# Designing a minibinder for a Pedobacter sigma-70 factor

The target is RNA polymerase sigma-70 factor from Pedobacter.

Target sequence: MEYYEVYTDGELSQKLSQGDRKAYVTIYDRYYSLLYLYAFKKLGNREEAKDIIQEIFISLWEKHREITFDVSLSSYLYRSVRNRALNIFAHREVEKKYLDSLQDFLVQHHQSADYLVRENDIAELIAREIENLPPSMRKIFLLSRNEHLSYKQIAEALNISEETVRTQMKRALKTLRVKLGVFVYWFVFI

Starting minibinder: MDDEEIKIIMEKLQKKIDKLEKKLRKLQKNNPDDDFPPKTAILKIILIFLRFYLEIVKLELKA

Modelled complex:
Amino acid sequence: MEYYEVYTDGELSQKLSQGDRKAYVTIYDRYYSLLYLYAFKKLGNREEAKDIIQEIFISLWEKHREITFDVSLSSYLYRSVRNRALNIFAHREVEKKYLDSLQDFLVQHHQSADYLVRENDIAELIAREIENLPPSMRKIFLLSRNEHLSYKQIAEALNISEETVRTQMKRALKTLRVKLGVFVYWFVFI
Amino acid sequence: MDDEEIKIIMEKLQKKIDKLEKKLRKLQKNNPDDDFPPKTAILKIILIFLRFYLEIVKLELKA
Repeated sequence: MEYYEVYTDGELSQKLSQGDRKAYVTIYDRYYSLLYLYAFKKLGNREEAKDIIQEIFISLWEKHREITFDVSLSSYLYRSVRNRALNIFAHREVEKKYLDSLQDFLVQHHQSADYLVRENDIAELIAREIENLPPSMRKIFLLSRNEHLSYKQIAEALNISEETVRTQMKRALKTLRVKLGVFVYWFVFI
Repeated sequence: MDDEEIKIIMEKLQKKIDKLEKKLRKLQKNNPDDDFPPKTAILKIILIFLRFYLEIVKLELKA
């Protein structure tokens, strides 16, 4: 546990680049608590802070022969924590913006005034957007989706042309895609 | 939108859904008794929208 306790960070870095496991353990023991505290101060979450430190040390070992420390070992480790914490923080902000937008939409539709969104609230939101389609589009959409009818079968059932079914279906799908796509778009970036 | 663009969107959506389903299963496995972890709730909501959006895109391809 205390293999190279008296060695400098420079000496440890050189030994680590040679695949020295004792140097790796010494670096871990020297820095774990300091890096954890730094990560925890940034994130406010014990499990996220632990995960970052584990990831950094896994990466340090995997890349030990490829890493050239242009700066000190200390600077490298703290920069690694900062960069990973910023990524977690950015993902939190995207998720928060998504939930805020969804909450605003649900409040506008009289679903809920609180910030706790449930799965059933989302299913009801989707059902309401389908119900908000103009009647002809809604009927064609539901016959295709729920009854699995072909456009020809829908045309026969409604006594309209196949081309009218296609046009109305395309408009229904576009309307639903536009209305719900703003919520889907954010997750391209998560 | 032509059929090729629709197929590309379908593939991207399916890959994203698959990734999120794996993430959700991993989170649920690690926290089986936690009824309201924010990450699982957010992932479930995202998956509901992505699955419906994929359904919409599949229906467009049939049109």

Every structure and binding outcome here is a computational prediction, and none comes from an experiment.

## Trial 1: I45->G

The model cannot place the starting binder reliably, so I45, in its second helix, has no known partners. What happens when this side chain is removed?

Prediction: The mutation is predicted to strengthen binding greatly, and the variant becomes the parent sequence. G45 just grazes target E119 and I122. Glycine usually destabilizes helices, but here it probably lets the binder approach more closely.

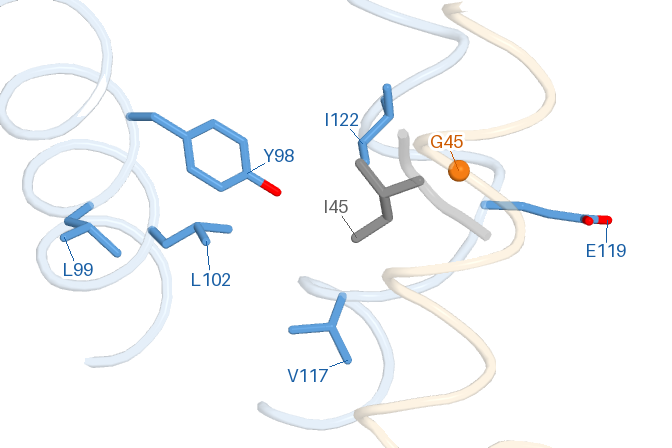
I45->G near target E119 and I122, with the old side chain gray, the new one orange and target residues blue. Throughout, dashed lines are the polar contacts of just the one model drawn; the text counts only contacts that most of the models share.

## Trial 2: A41->G + Y53->L

Binder A41 brushes target V117, R118 and E119. Y53 lies against target R177, L180, G181 and V184 and hydrogen-bonds to the R177 backbone. Can both positions be smaller?

Prediction: The variant scores far below the parent sequence and has no reliable pose. Losing the broad tyrosine ring or loosening the helix with another glycine could be responsible.

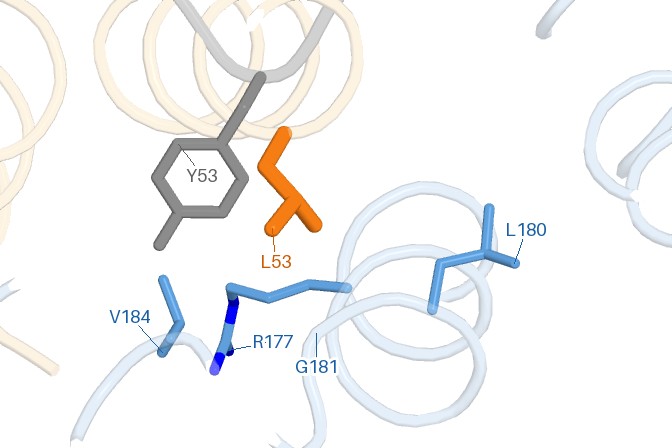
Y53->L with target R177, L180, G181 and V184.

## Trial 3: F49->W

Binder F49 sits among the target's hydrophobic I122, I126, L180, F183, V184 and F187. How does a larger ring fare?

Prediction: Tryptophan is predicted to impair binding. It keeps target I122, L180 and F183, reaches L102 and F105, and hydrogen-bonds to the L180 backbone. Binder I48 gains target I122, but Y53 loses its hydrogen bond. The extra bulk seems to rearrange the interface at a net cost.

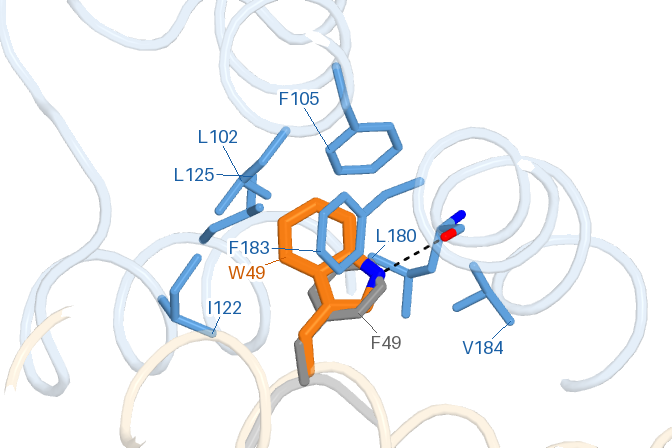
F49->W overlaid near target L102, F105, I122, L180 and F183.

## Trial 4: K44->D + F49->E

Binder K44 rests against target E119, and F49 occupies the hydrophobic patch. What do acidic side chains do here?

Prediction: This variant is far less likely to bind, by the model, which finds no dependable pose. Aspartate may repel target E119, and glutamate would bury a charge among nonpolar residues; either could account for it.

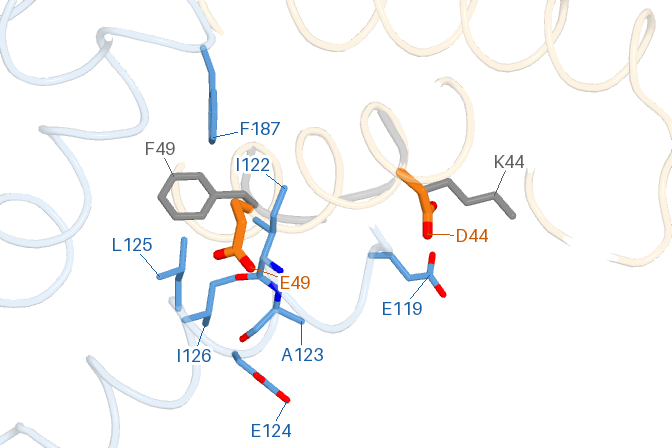
K44->D + F49->E overlaid near target E119, I122, I126 and F187.

## Trial 5: I46->K

Binder I46 makes only glancing contact with target I122 and F187. Does lysine suit this position?

Prediction: The variant is far inferior by the score, and its placement becomes uncertain. Such light contacts do not explain so large a loss, which may depend on the surrounding binder residues.

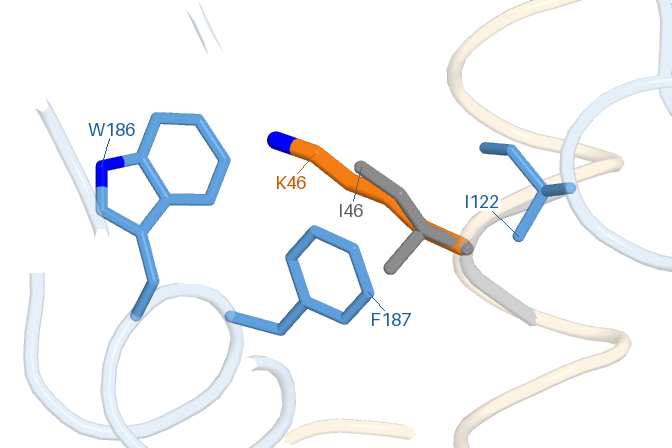
I46->K overlaid near target I122, W186 and F187.

## Trial 6: D3->K

D3, in the binder's first helix, has no consistent contact with the target. Does reversing its charge matter?

Prediction: The reversal is predicted to weaken binding sharply. K3 has no consistent partner either, yet the pose shifts. Contacts offer no explanation, though an acidic residue often stabilizes the start of a helix.

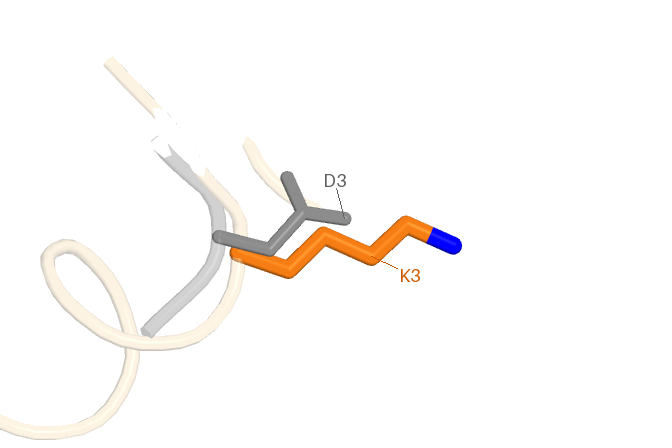
D3->K overlaid, with no target residue close enough to draw.

## Trial 7: P38->F + I48->V

Binder P38 has no regular target partner, while I48 leans on target E119. What follows from enlarging one and shortening the other?

Prediction: The pair scores below the parent sequence. F38 finds no lasting contact, V48 only skims target I126, and binder K44 loses its packing against E119. Valine may be too short, or proline may help shape the start of the helix.

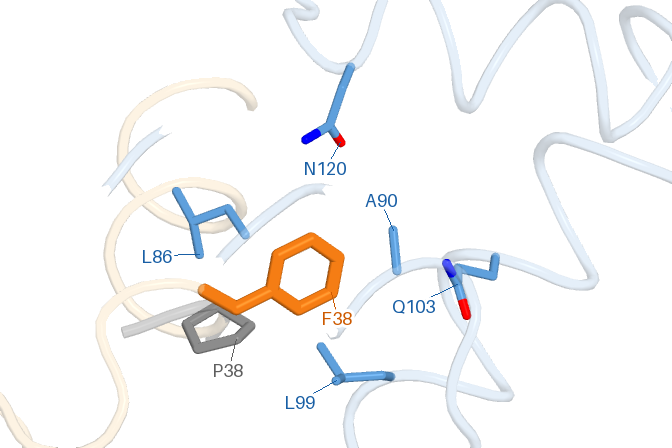
P38->F overlaid near target L86, A90, L99, Q103 and N120.

## Trial 8: E55->Q + E60->D

Binder E55 and E60 pack against target R145 and R177, respectively, and form salt bridges with them. What if one loses its charge and the other some length?

Prediction: Together, the mutations are predicted to impair binding. Q55 hardly reaches R145, while D60 keeps the bridge to R177 without the packing. The lost charge pair is a plausible cause, but the shorter side chain may contribute.

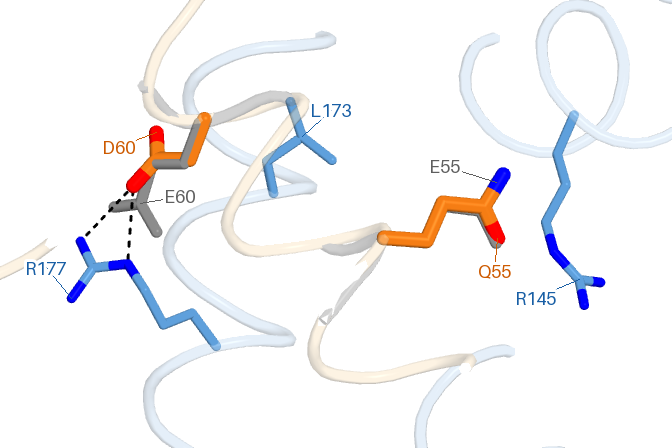
E55->Q + E60->D overlaid near target R145, L173 and R177.

## Trial 9: Y53->N

Binder Y53 both hydrogen-bonds to target R177 and covers L180, G181 and V184. Can a small polar residue stand in?

Prediction: Asparagine scores far below tyrosine, leaving no trustworthy pose. It can form hydrogen bonds but cannot cover the same surface. Together with the leucine variant, this suggests that the site favors a large aromatic ring.

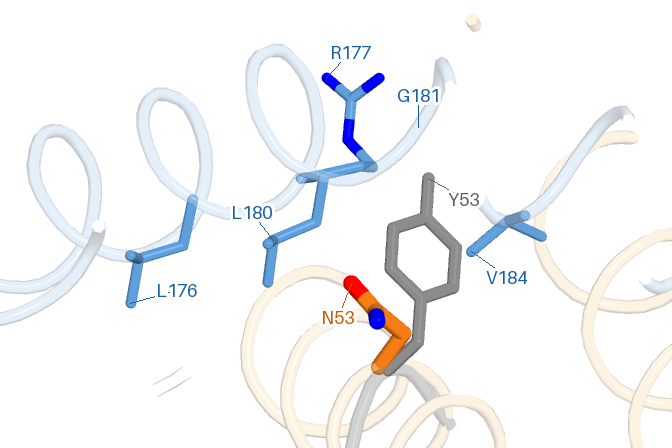
Y53->N overlaid near target R177, L180, G181 and V184.

## Trial 10: F52->I

Binder F52 nestles among target I126, I130, F141, R145 and L180. Will another hydrophobic side chain serve?

Prediction: Isoleucine is predicted to weaken binding severely, and the model cannot settle on a pose. A shorter, branched side chain probably fails to fill the space that the flat ring spans.

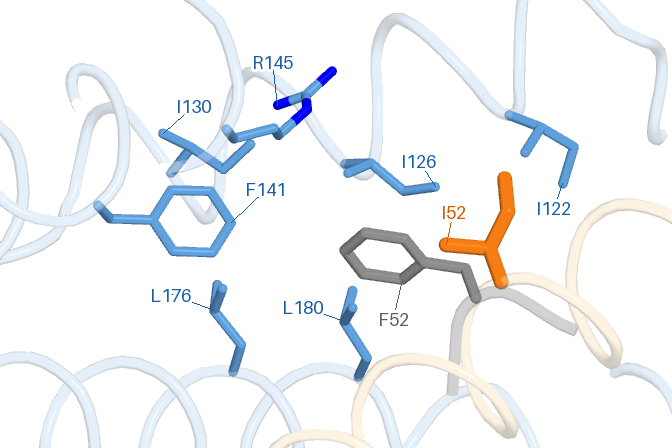
F52->I with target I126, I130, F141, R145 and L180.

## Trial 11: I48->L + A63->L

Binder I48 contacts target E119, and the terminal A63 contacts target K170. What does leucine do at both positions?

Prediction: The variant is superior by the score and becomes the parent sequence, retaining G45. L48 now lies against target I122 and A123, L63 reaches Y151, R166, M169 and K170, and binder E60 gains target K174. Added nonpolar packing is the likely reason, though neither leucine is tested alone.

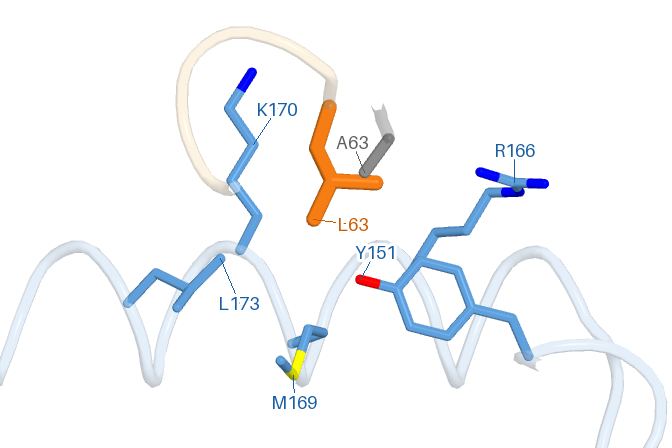
A63->L with target Y151, R166, M169, K170 and L173.

## Trial 12: A41->E

Binder A41 lightly touches target V117, R118 and E119. How does glutamate fare beside these mixed charges?

Prediction: Predicted binding is essentially unchanged, so the parent sequence stays. E41 packs against target R118 and makes a backbone-to-backbone hydrogen bond with E119. Its charge also sits near that of E119, which may cancel the gains.

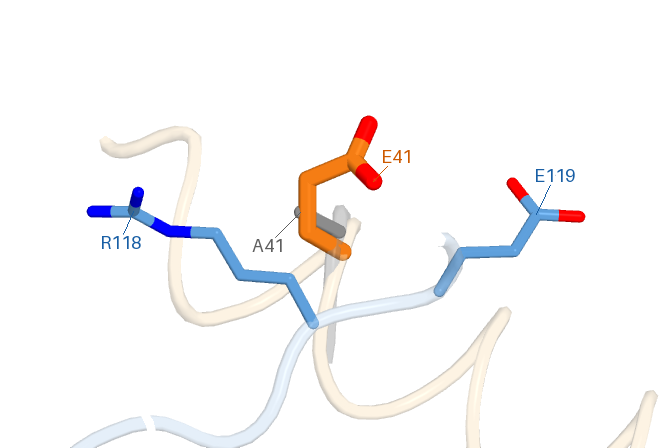
A41->E with target R118 and E119.

## Trial 13: I42->W + E55->D

Binder I42 rests on target L116, and E55 forms its salt bridge with target R145. What comes of a bulkier residue and a shorter acid?

Prediction: The variant scores about level with the parent sequence and is not kept. W42 contacts target F187 instead, and D55 preserves the bridge. Binder L63 gains a backbone hydrogen bond to target K170 but loses R166. These exchanges appear to balance, and charge may matter more than length at position 55.

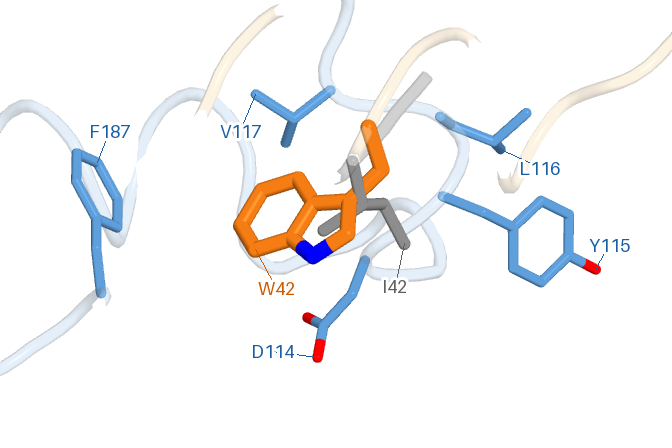
I42->W with target Y115, L116, V117 and F187.

## Trial 14: K16->F + E60->L

K16, in the binder's first helix, touches target V188. Binder E60 lies along target L173, K174 and R177, pairing with the charge of R177. What if both become hydrophobic?

Prediction: By the model, the variant is much less likely to bind, and no clear pose emerges. Removing the salt bridge could be costly, but phenylalanine might also disturb the first helix.

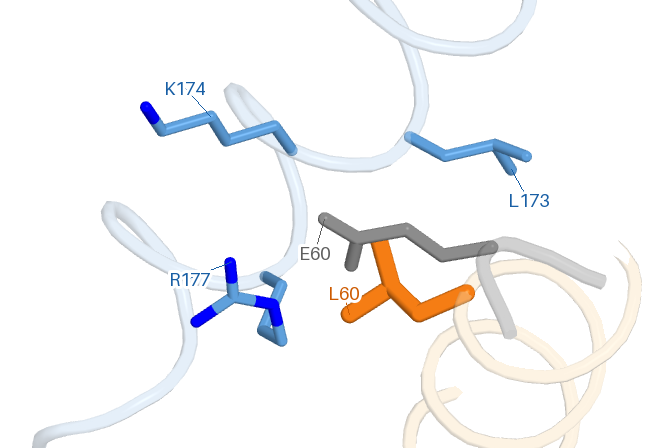
E60->L overlaid near target L173, K174 and R177.

## Trial 15: I46->K + F49->L

Binder I46 now packs against target F187, and F49 against target I122, L125, L180, F183, V184 and F187. How does lysine at 46 fare alongside a smaller hydrophobic residue at 49?

Prediction: The pair is predicted to improve binding and is carried forward. K46 rests on target V188, and L49 keeps I122, F183 and V184. Binder K16 gains target F189 and L48 gains I126, while Y53 loses its hydrogen bond and E60 loses K174.

Leucine may let the helix settle in a way that accommodates lysine, unlike in trial 5. However, L48 and L63 are also new since then, so the credit cannot be assigned.

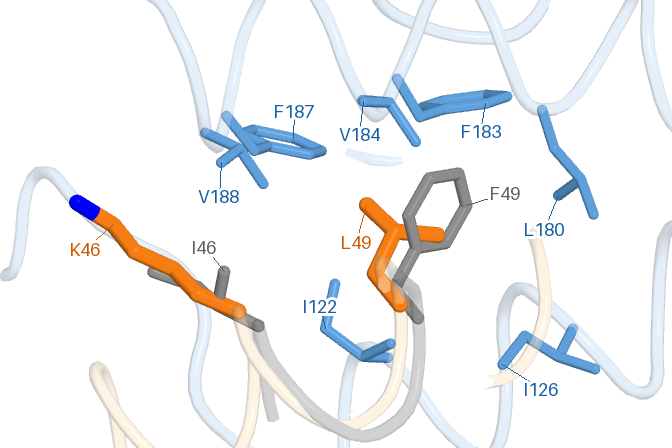
I46->K + F49->L with target I122, F183, V184, F187 and V188.

## What the target wants from a binder

The best design carries I45->G + I46->K + I48->L + F49->L + A63->L. It scores far above the start, and its predicted interface is confident.

Final minibinder: MDDEEIKIIMEKLQKKIDKLEKKLRKLQKNNPDDDFPPKTAILKGKLLLLRFYLEIVKLELKL

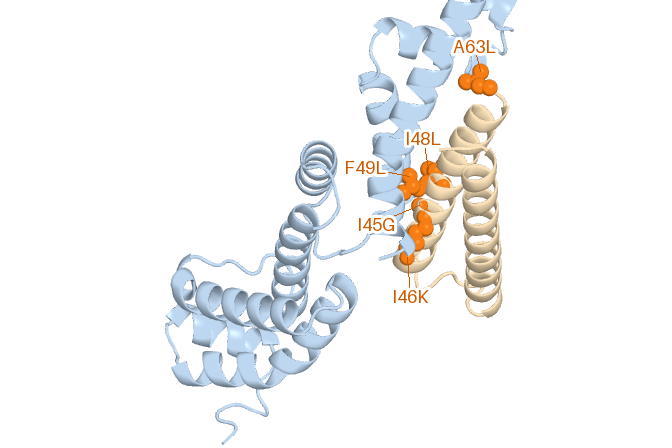
The final complex, with the target pale blue, the binder pale orange and side chains that differ from the start as orange spheres.

The predictions favor a helix that presents a hydrophobic face to the target's helices, with glycine at binder position 45 apparently allowing a close approach. Binder L48 and L49 cover target I122 and its nonpolar neighbors. F52 fills the site around target I126, I130 and F141, while Y53 spans R177 to V184, where its ring seems more important than its hydrogen bond. Binder I56 and L59 continue the packing onto target L173, and L63 extends it to Y151 and M169.

Beside this face, the predictions favor acidic residues at binder positions 55 and 60, paired with target R145 and R177. Positions 41 and 42 appear more tolerant, and lysine at 46 depends on its context.

The predictions argue against isoleucine at binder position 45, smaller replacements for F52 or Y53, tryptophan at 49, and acids at 44 and 49 together. They also disfavor lysine in place of D3, even though that position lies away from the interface.